The starting design is a 94-residue helical minibinder that lies against a putative quinol monooxygenase from Halobacteria. Every structure and binding outcome here is a computed prediction, not an experimental measurement.

Target sequence: MATGTQHQIAMIVIHSTITFDPDRAEEARELVRELAAASQREPGAIRYRAMTDLDDEHTVRFFEQYEDEAAWRAHAESDHYRAFVDRLPDLVDEPMETINFVDVEAPHVHEFTAEEAANEA

Starting binder: MLREDVEELLEILKDRLERFTEEQREELERLVRDLMEEVKDEVEKLSPEKRRKFRKYVRAMLEVVASGPVGLFEVSKRQLKLAAERIRKRVKEM

A model of the two together, with the target as the first chain:
């Protein structure tokens, strides 16, 4: 966080992809829900979204935004992250992928409606 | 046996290690070697089935470390130490 004077914060953005074994999908889904819910409550987690891939119901994509390195470290050291990671070897046989963006500028968030989007076209 | 395992585990971290200085690489490699030496006796007590499950667990924990933000050595080191704690705990529970 900025101290006294606003400064750009080195944001970390992470996009991870995990394809869970189909025969473990129910357990995996529940664990992912627990992980995401707890991660969203972390003070330094700007956004934490776990999403099912439209083309593969057993593929989960994680979109994560942390305000800085310390925030990401707190997530990686959390009990909920540990609980999830401890179970991964039993839930996944496929390689996992993580794409990391470090030193990202703070997000610019813009909300708009479908009507607004159509008028801009 | 465990020496070969150490080499396989370091391969998981290869891309990360390539981004660090030689001193930083040696420090992370030492952490992996020390961990495997620390758990050696407990691993040798495991049945063949449990040993295979343990190896899978260890590889997964290092894959998690390898998945973190690249170029952040102190973060990588802390994550490797955390993984080591998980691994030490797991072998004793098996």

On binder helix 3, Lys56 forms a salt bridge with target Asp93, while Tyr57, Ala60, Met61 and Val64 cover target Tyr81, Val85, Asp86 and Pro89. The following loop sets Pro69 against target Ile12, Trp72 and Val102, and helix 4 runs along the target's helical face from Glu69 to Asp86. Each design is made from, and compared with, the best one so far, called the parent sequence. Replacements always refer to the binder.

## Design 1: Tyr57Val

The predicted affinity of Tyr57Val comes out behind that of the parent sequence. Tyr57 hydrogen-bonds to target Asp86 and rests against it and Pro89. The variant cannot be placed reliably, but valine is plausibly too short to cover that surface.

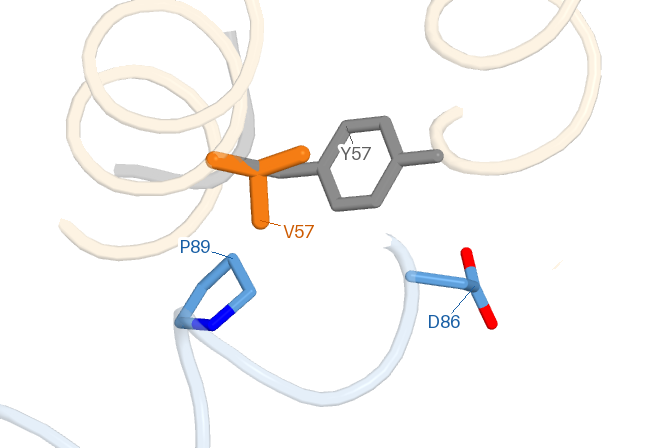
Tyr57Val near target Asp86 and Pro89, with the old side chain gray, the new one orange and target residues blue. Throughout, dashed lines are the polar contacts of just the one model drawn; the text counts only contacts that most of the models share.

## Design 2: Tyr57Met, Leu72Phe, Arg78Tyr, Arg90Lys

Following these replacements, the target is expected to be bound less well. In the parent sequence, Tyr57 and Arg90 hydrogen-bond to target Asp86, Arg78 lies against target Arg73, and Leu72 has no stable partner. The new binding geometry is uncertain, and no single replacement can be blamed.

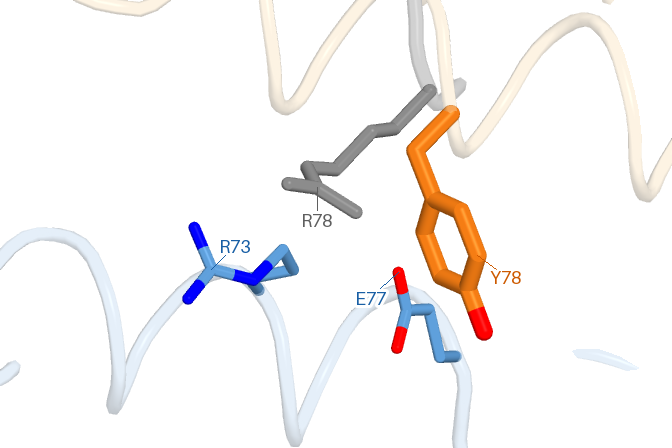
Arg78Tyr near target Arg73 and Glu77, overlaid on the parent pose.

## Design 3: Gly68Asp, Gln79Phe, Leu82Gln, Arg90Ala

The computed verdict on this combination is an impaired binder. The original residues meet target Asn100, Trp72, Glu77 and Asp86, respectively, so the loop and helix 4 are altered together. No dependable complex emerges to show which change matters.

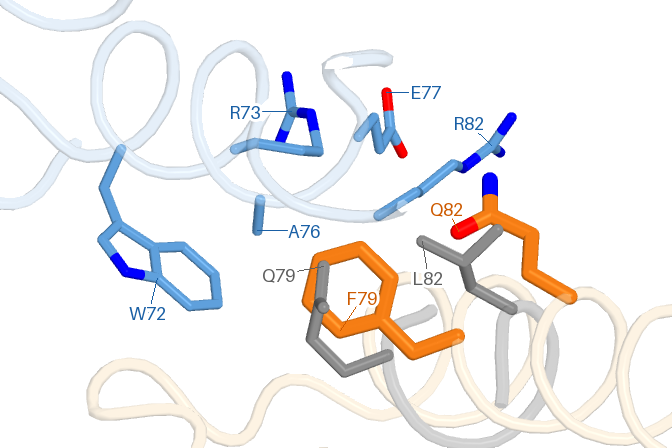
Gln79Phe and Leu82Gln with target Trp72, Arg73, Ala76, Glu77 and Arg82.

## Design 4: Pro69Lys, Leu72Asn, Leu82Val, Arg86Glu

This variant trails the parent sequence in modelled affinity, and its placement is unresolved. Arg86Glu could in principle relieve repulsion from target Arg82, but Pro69Lys brings a charge to a hydrophobic patch, and Leu82Val shortens the side chain touching target Glu77. Their effects cannot be separated.

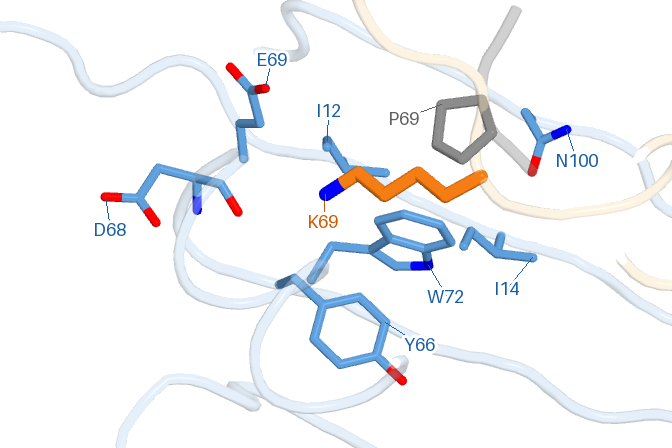
Pro69Lys overlaid on the parent pose, among target residues including Ile12, Ile14, Trp72 and Asn100.

## Design 5: Arg90Leu

With Arg90Leu, the target is predicted to be held more weakly. Arg90 donates a hydrogen bond to the backbone of target Asp86, which a leucine side chain cannot do. That loss is a reasonable explanation, though there is no trustworthy pose to confirm it.

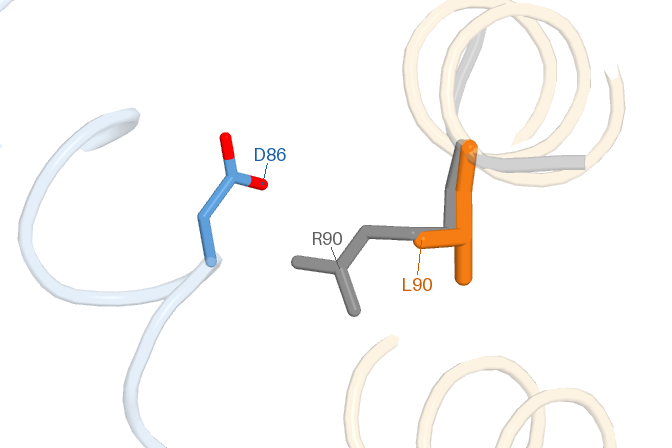
Arg90Leu beside target Asp86, overlaid on the parent pose.

## Design 6: Tyr57Lys, Val64Ile, Gln79Arg, Arg90Glu

For this set, the prediction is a poorer binder. It changes both residues that hydrogen-bond to target Asp86, along with those touching target Tyr81, Val85 and Trp72. Glu90 might be repelled by the acidic surface nearby, but it is not tested alone and the new contacts are uncertain.

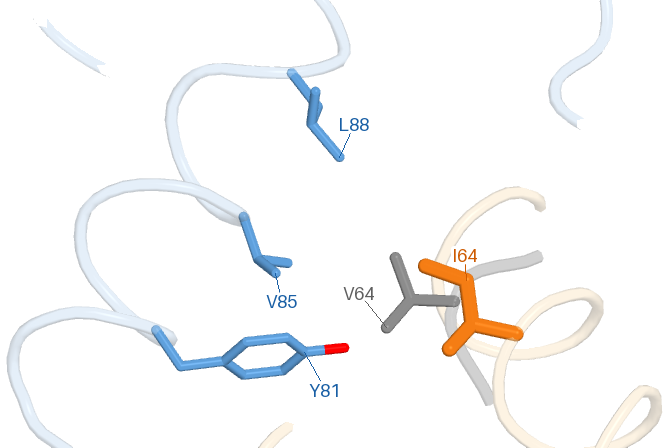
Val64Ile near target Tyr81, Val85 and Leu88, overlaid on the parent pose.

## Design 7: Pro69Gln

Set against the parent sequence, Pro69Gln falls behind in predicted affinity. Proline offers a compact, nonpolar ring to target Ile12, Trp72 and Val102. The variant has no well-defined pose, and a flexible, polar glutamine probably suits that patch poorly.

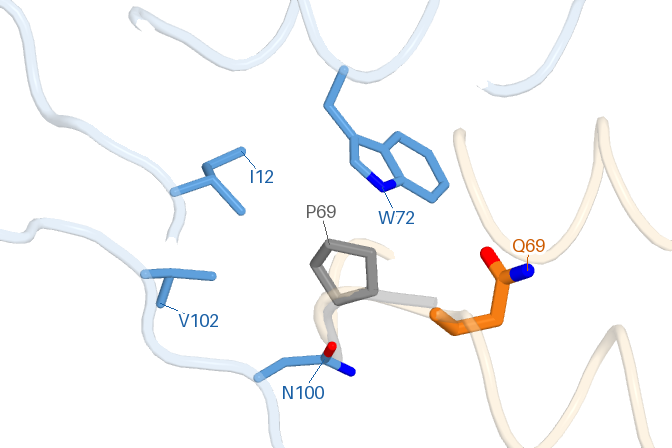
Pro69Gln with target Ile12, Trp72, Asn100 and Val102.

## Design 8: Pro69Leu

Following Pro69Leu, weaker binding is expected, again without a reliable placement. Leucine is nonpolar, so hydrophobicity alone does not seem to satisfy the patch around target Ile12 and Trp72. Proline's small size or its restraint on the loop backbone may matter too. The starting design remains the parent sequence.

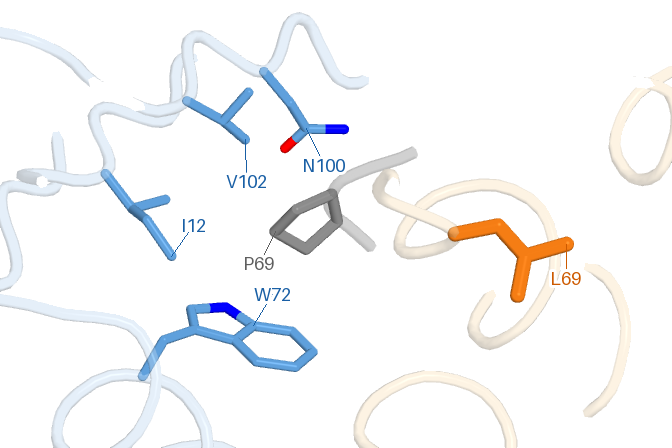
Pro69Leu overlaid on the parent pose, with target Ile12, Trp72, Asn100 and Val102.

## Design 9: Gly68Ser

The computed verdict on Gly68Ser is an improved binder, and it becomes the parent sequence. The backbone hydrogen bond from Gly68 to target Asn100 gives way to contact between Ser68 and target Trp72. Binder Val70 now meets target Glu69 and Trp72, and Lys56 gains a hydrogen bond to the backbone of target Val92.

In exchange, binder Val64, Ser67 and Val75 lose touch with target Val85, Thr98 and Glu69, respectively. The benefit may come from the loop settling around the tryptophan.

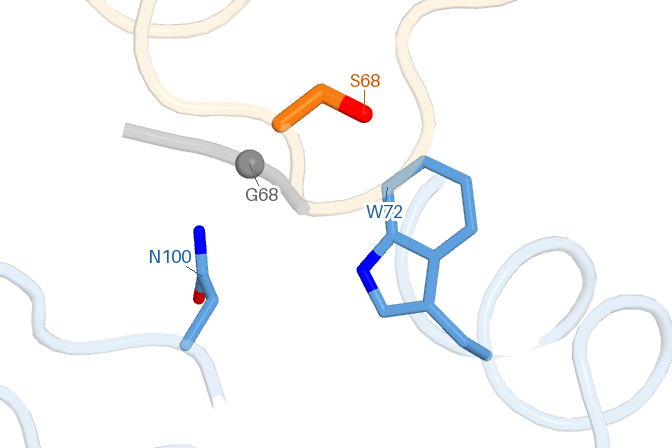
Gly68Ser with target Trp72 and Asn100.

## Design 10: Met61His

Met61His comes out about even in predicted affinity and is not kept. Histidine preserves methionine's contact with target Val85 and adds a hydrogen bond to target Asp86. Other contacts appear, including a hydrogen bond from Gln79 to target Glu77, while Lys56 loses its bond to target Val92. The new polar contacts may only repay the cost of displacing water.

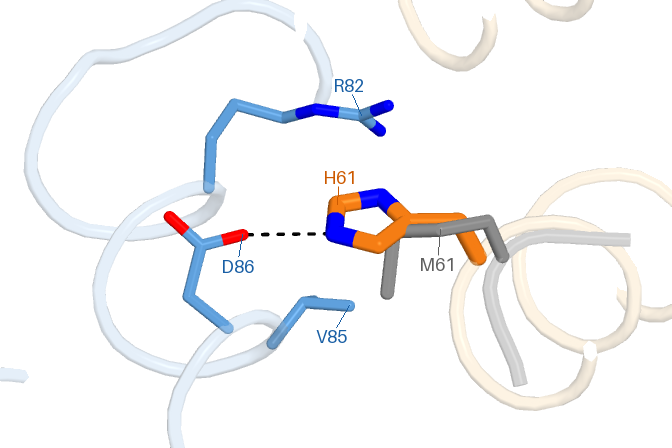
Met61His with target Arg82, Val85 and Asp86.

## Design 11: Tyr57Phe, Met61Gln, Val70Ile, Val75Pro

After these replacements, the target is predicted to be bound far worse, with no credible docking arrangement. In the parent sequence, Tyr57 and Met61 cover target Val85, Asp86 and Pro89, and both valines touch target Trp72. Val75Pro is a natural suspect because proline can disrupt a helix, but this design does not isolate it.

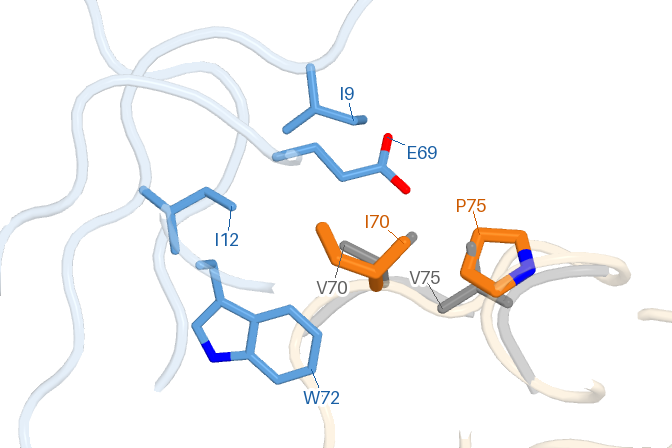
Val70Ile and Val75Pro with target Ile9, Ile12, Glu69 and Trp72.

## Design 12: Leu72Arg

Leu72Arg is predicted to be a greatly improved binder and is carried forward. Leucine has no lasting contact, whereas arginine forms a salt bridge with target Glu69. It also approaches the positively charged target Arg73, but giving an idle loop position an oppositely charged partner apparently outweighs that repulsion.

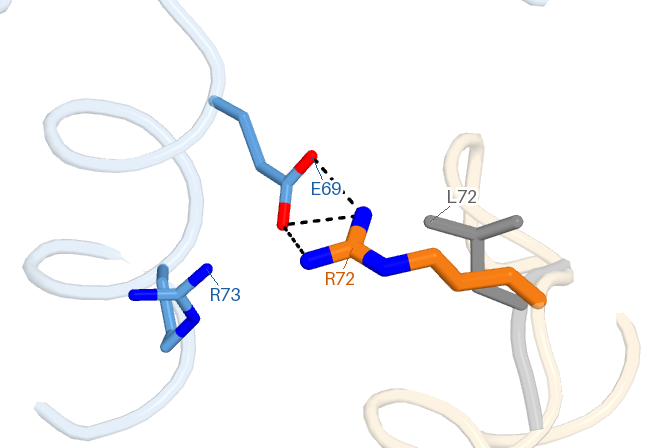
Leu72Arg with target Glu69 and Arg73.

## Design 13: Tyr57Phe

The modelled affinity of Tyr57Phe is roughly level with that of the parent sequence, which stays. Phenylalanine gives up the hydrogen bond to target Asp86 but still lies against it and also touches target Pro89. Together with the valine result, this suggests that the ring matters more than the hydroxyl.

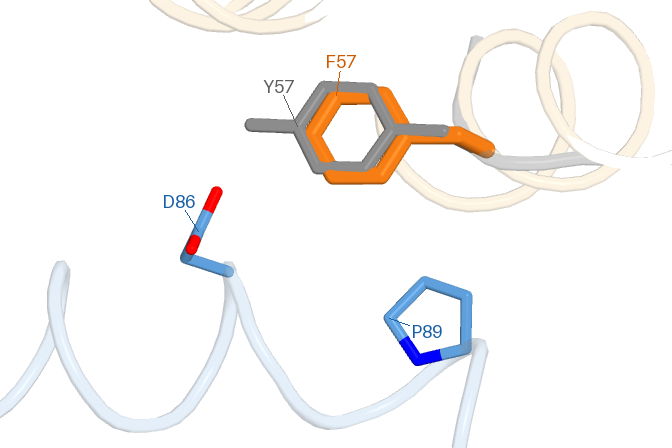
Tyr57Phe with target Asp86 and Pro89.

## Design 14: Met61His

With Met61His, now alongside binder Arg72, the target is expected to be bound about as well as before. Histidine again keeps the contact with target Val85 and bonds to Asp86. Binder Val64 and Gln79 gain contacts with target Val85 and Glu77, but Arg90 loses its bond to the target Asp86 backbone. The changes seem to cancel, and Met61 stays.

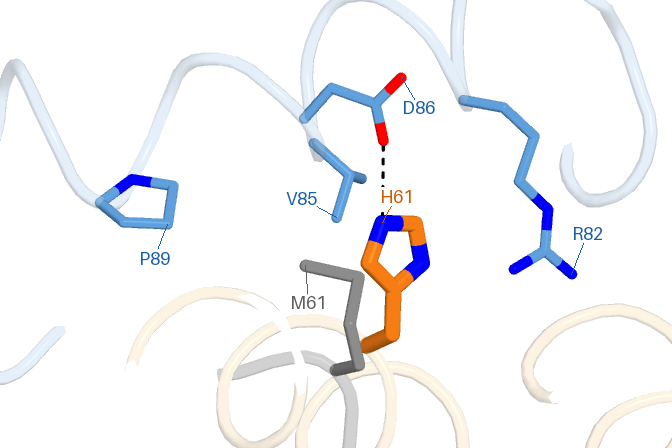
Met61His with target Arg82, Val85, Asp86 and Pro89.

## Design 15: Tyr57Phe, Ala60Val, Val70Ile, Arg86Ser

The prediction for this combination is a better binder, and all four replacements enter the parent sequence. Phe57 and the enlarged Val60 both meet target Pro89. Ile70 retains valine's contacts and reaches target Ile12, while Val64 regains target Val85. Ser86 replaces a positive charge near target Arg82 with hydrogen bonds to that residue and target Asp86.

Fuller nonpolar contact and less repulsion could both contribute. Only Tyr57Phe has been tested alone, with little effect, so the credit belongs to the set.

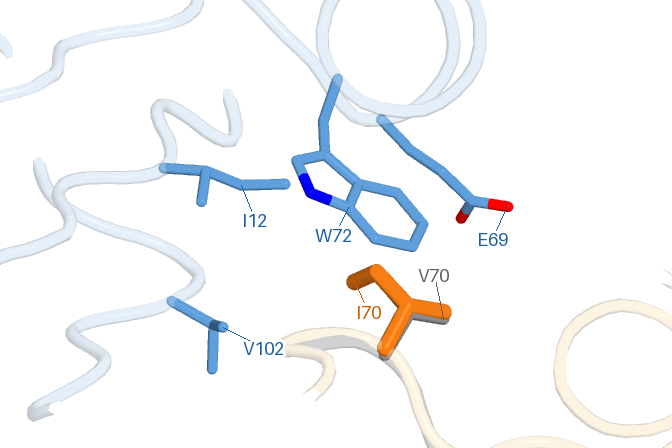
Val70Ile with target Ile12, Glu69, Trp72 and Val102.

## Design 16: Arg78Met

In computed affinity, Arg78Met roughly ties with the parent sequence and is not adopted. Methionine loses the salt bridge to target Glu77 but stays against that residue and also touches target Arg73. The added contact may offset the lost attraction.

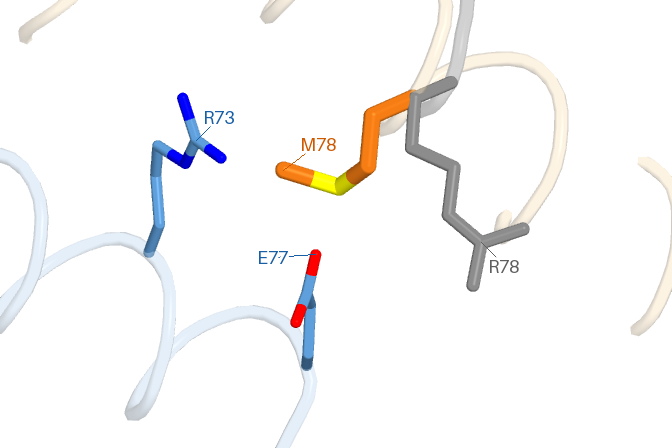
Arg78Met with target Arg73 and Glu77.

## Design 17: Pro69Phe

Following Pro69Phe, binding is predicted to be much weaker, so proline stays. Pro69 nestles among target Ile12, Ile14, Trp72 and Asn100, while phenylalanine finds no consistent partner. Its neighbours adjust, with binder Ile70 trading target Glu69 for Asn100. The large ring probably cannot fit where proline sits.

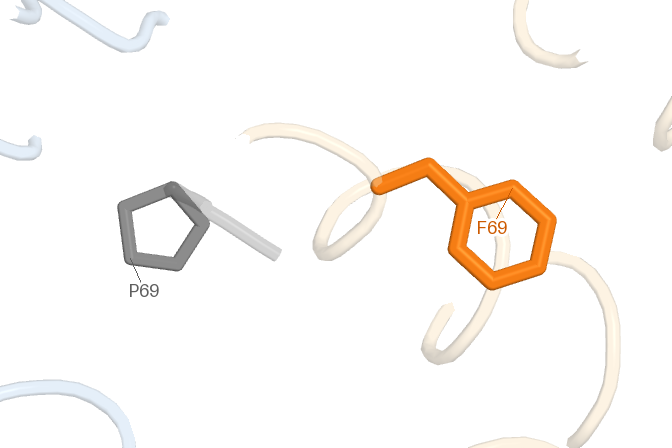
Pro69Phe with the earlier binder overlaid on the new pose and no target residue near enough to draw.

## Design 18: Val64Ile

The modelled verdict on Val64Ile is an equivalent binder, and the parent sequence stands. Either side chain touches target Val85, while binder Lys56 and Met61 lose their close packing with target Pro89 and Val85, respectively. The extra bulk seems to bring no net benefit.

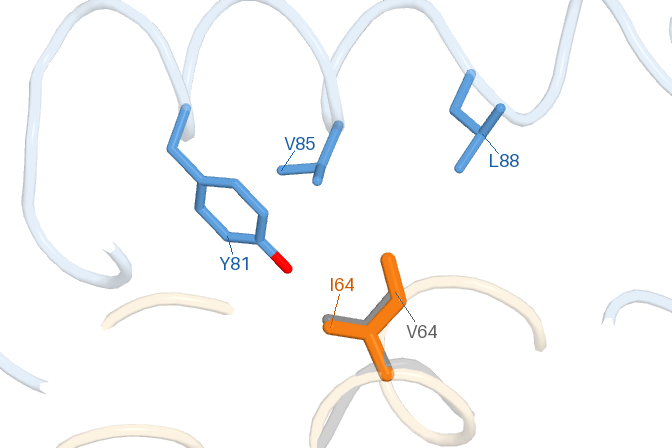
Val64Ile with target Tyr81, Val85 and Leu88.

## What this target wants from a binder

The best overall is design 15, predicted to bind far better than the start, with a confidently modelled interface. It carries Tyr57Phe, Ala60Val, Gly68Ser, Val70Ile, Leu72Arg and Arg86Ser.

Final binder: MLREDVEELLEILKDRLERFTEEQREELERLVRDLMEEVKDEVEKLSPEKRRKFRKFVRVMLEVVASSPIGRFEVSKRQLKLAAESIRKRVKEM

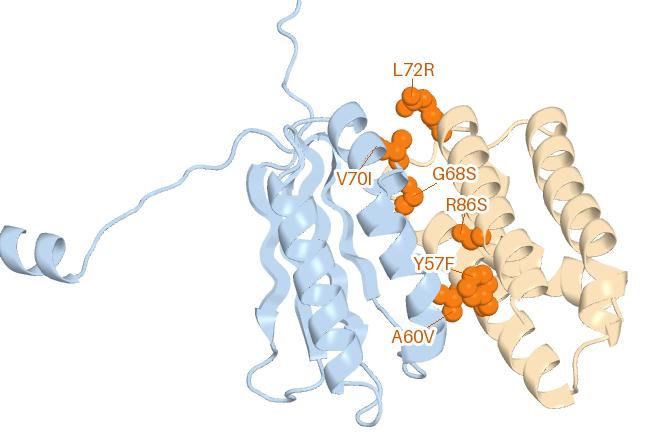
The final complex, with the target pale blue, the binder pale orange and side chains that differ from the start as orange spheres.

The predictions favor a binder loop fitted closely around target Ile12 and Trp72, with serine at 68, proline at 69 and a branched nonpolar residue at 70. Arginine at binder position 72, paired with target Glu69, gives the largest predicted gain from a single replacement.

On helix 3, they favor an aromatic ring at 57 and nonpolar side chains at 60 and 64 over target Pro89 and Val85, with methionine or histidine at 61. Lys56 pairs with target Asp93, though it is never varied. On helix 4, Val75 and Gln79 flank target Trp72, and position 78 accepts arginine or methionine. The favored design also has a small polar residue at 86, supported only as part of a set, and Arg90, which ends up in a salt bridge with target Asp90.

The predictions argue against swapping binder Pro69 for a longer side chain, whether polar or nonpolar, shrinking position 57 to valine, or putting leucine at 90. Proline within helix 4 is a likely risk as well. An extra hydrogen bond, such as the one from binder His61, does not by itself promise stronger predicted binding.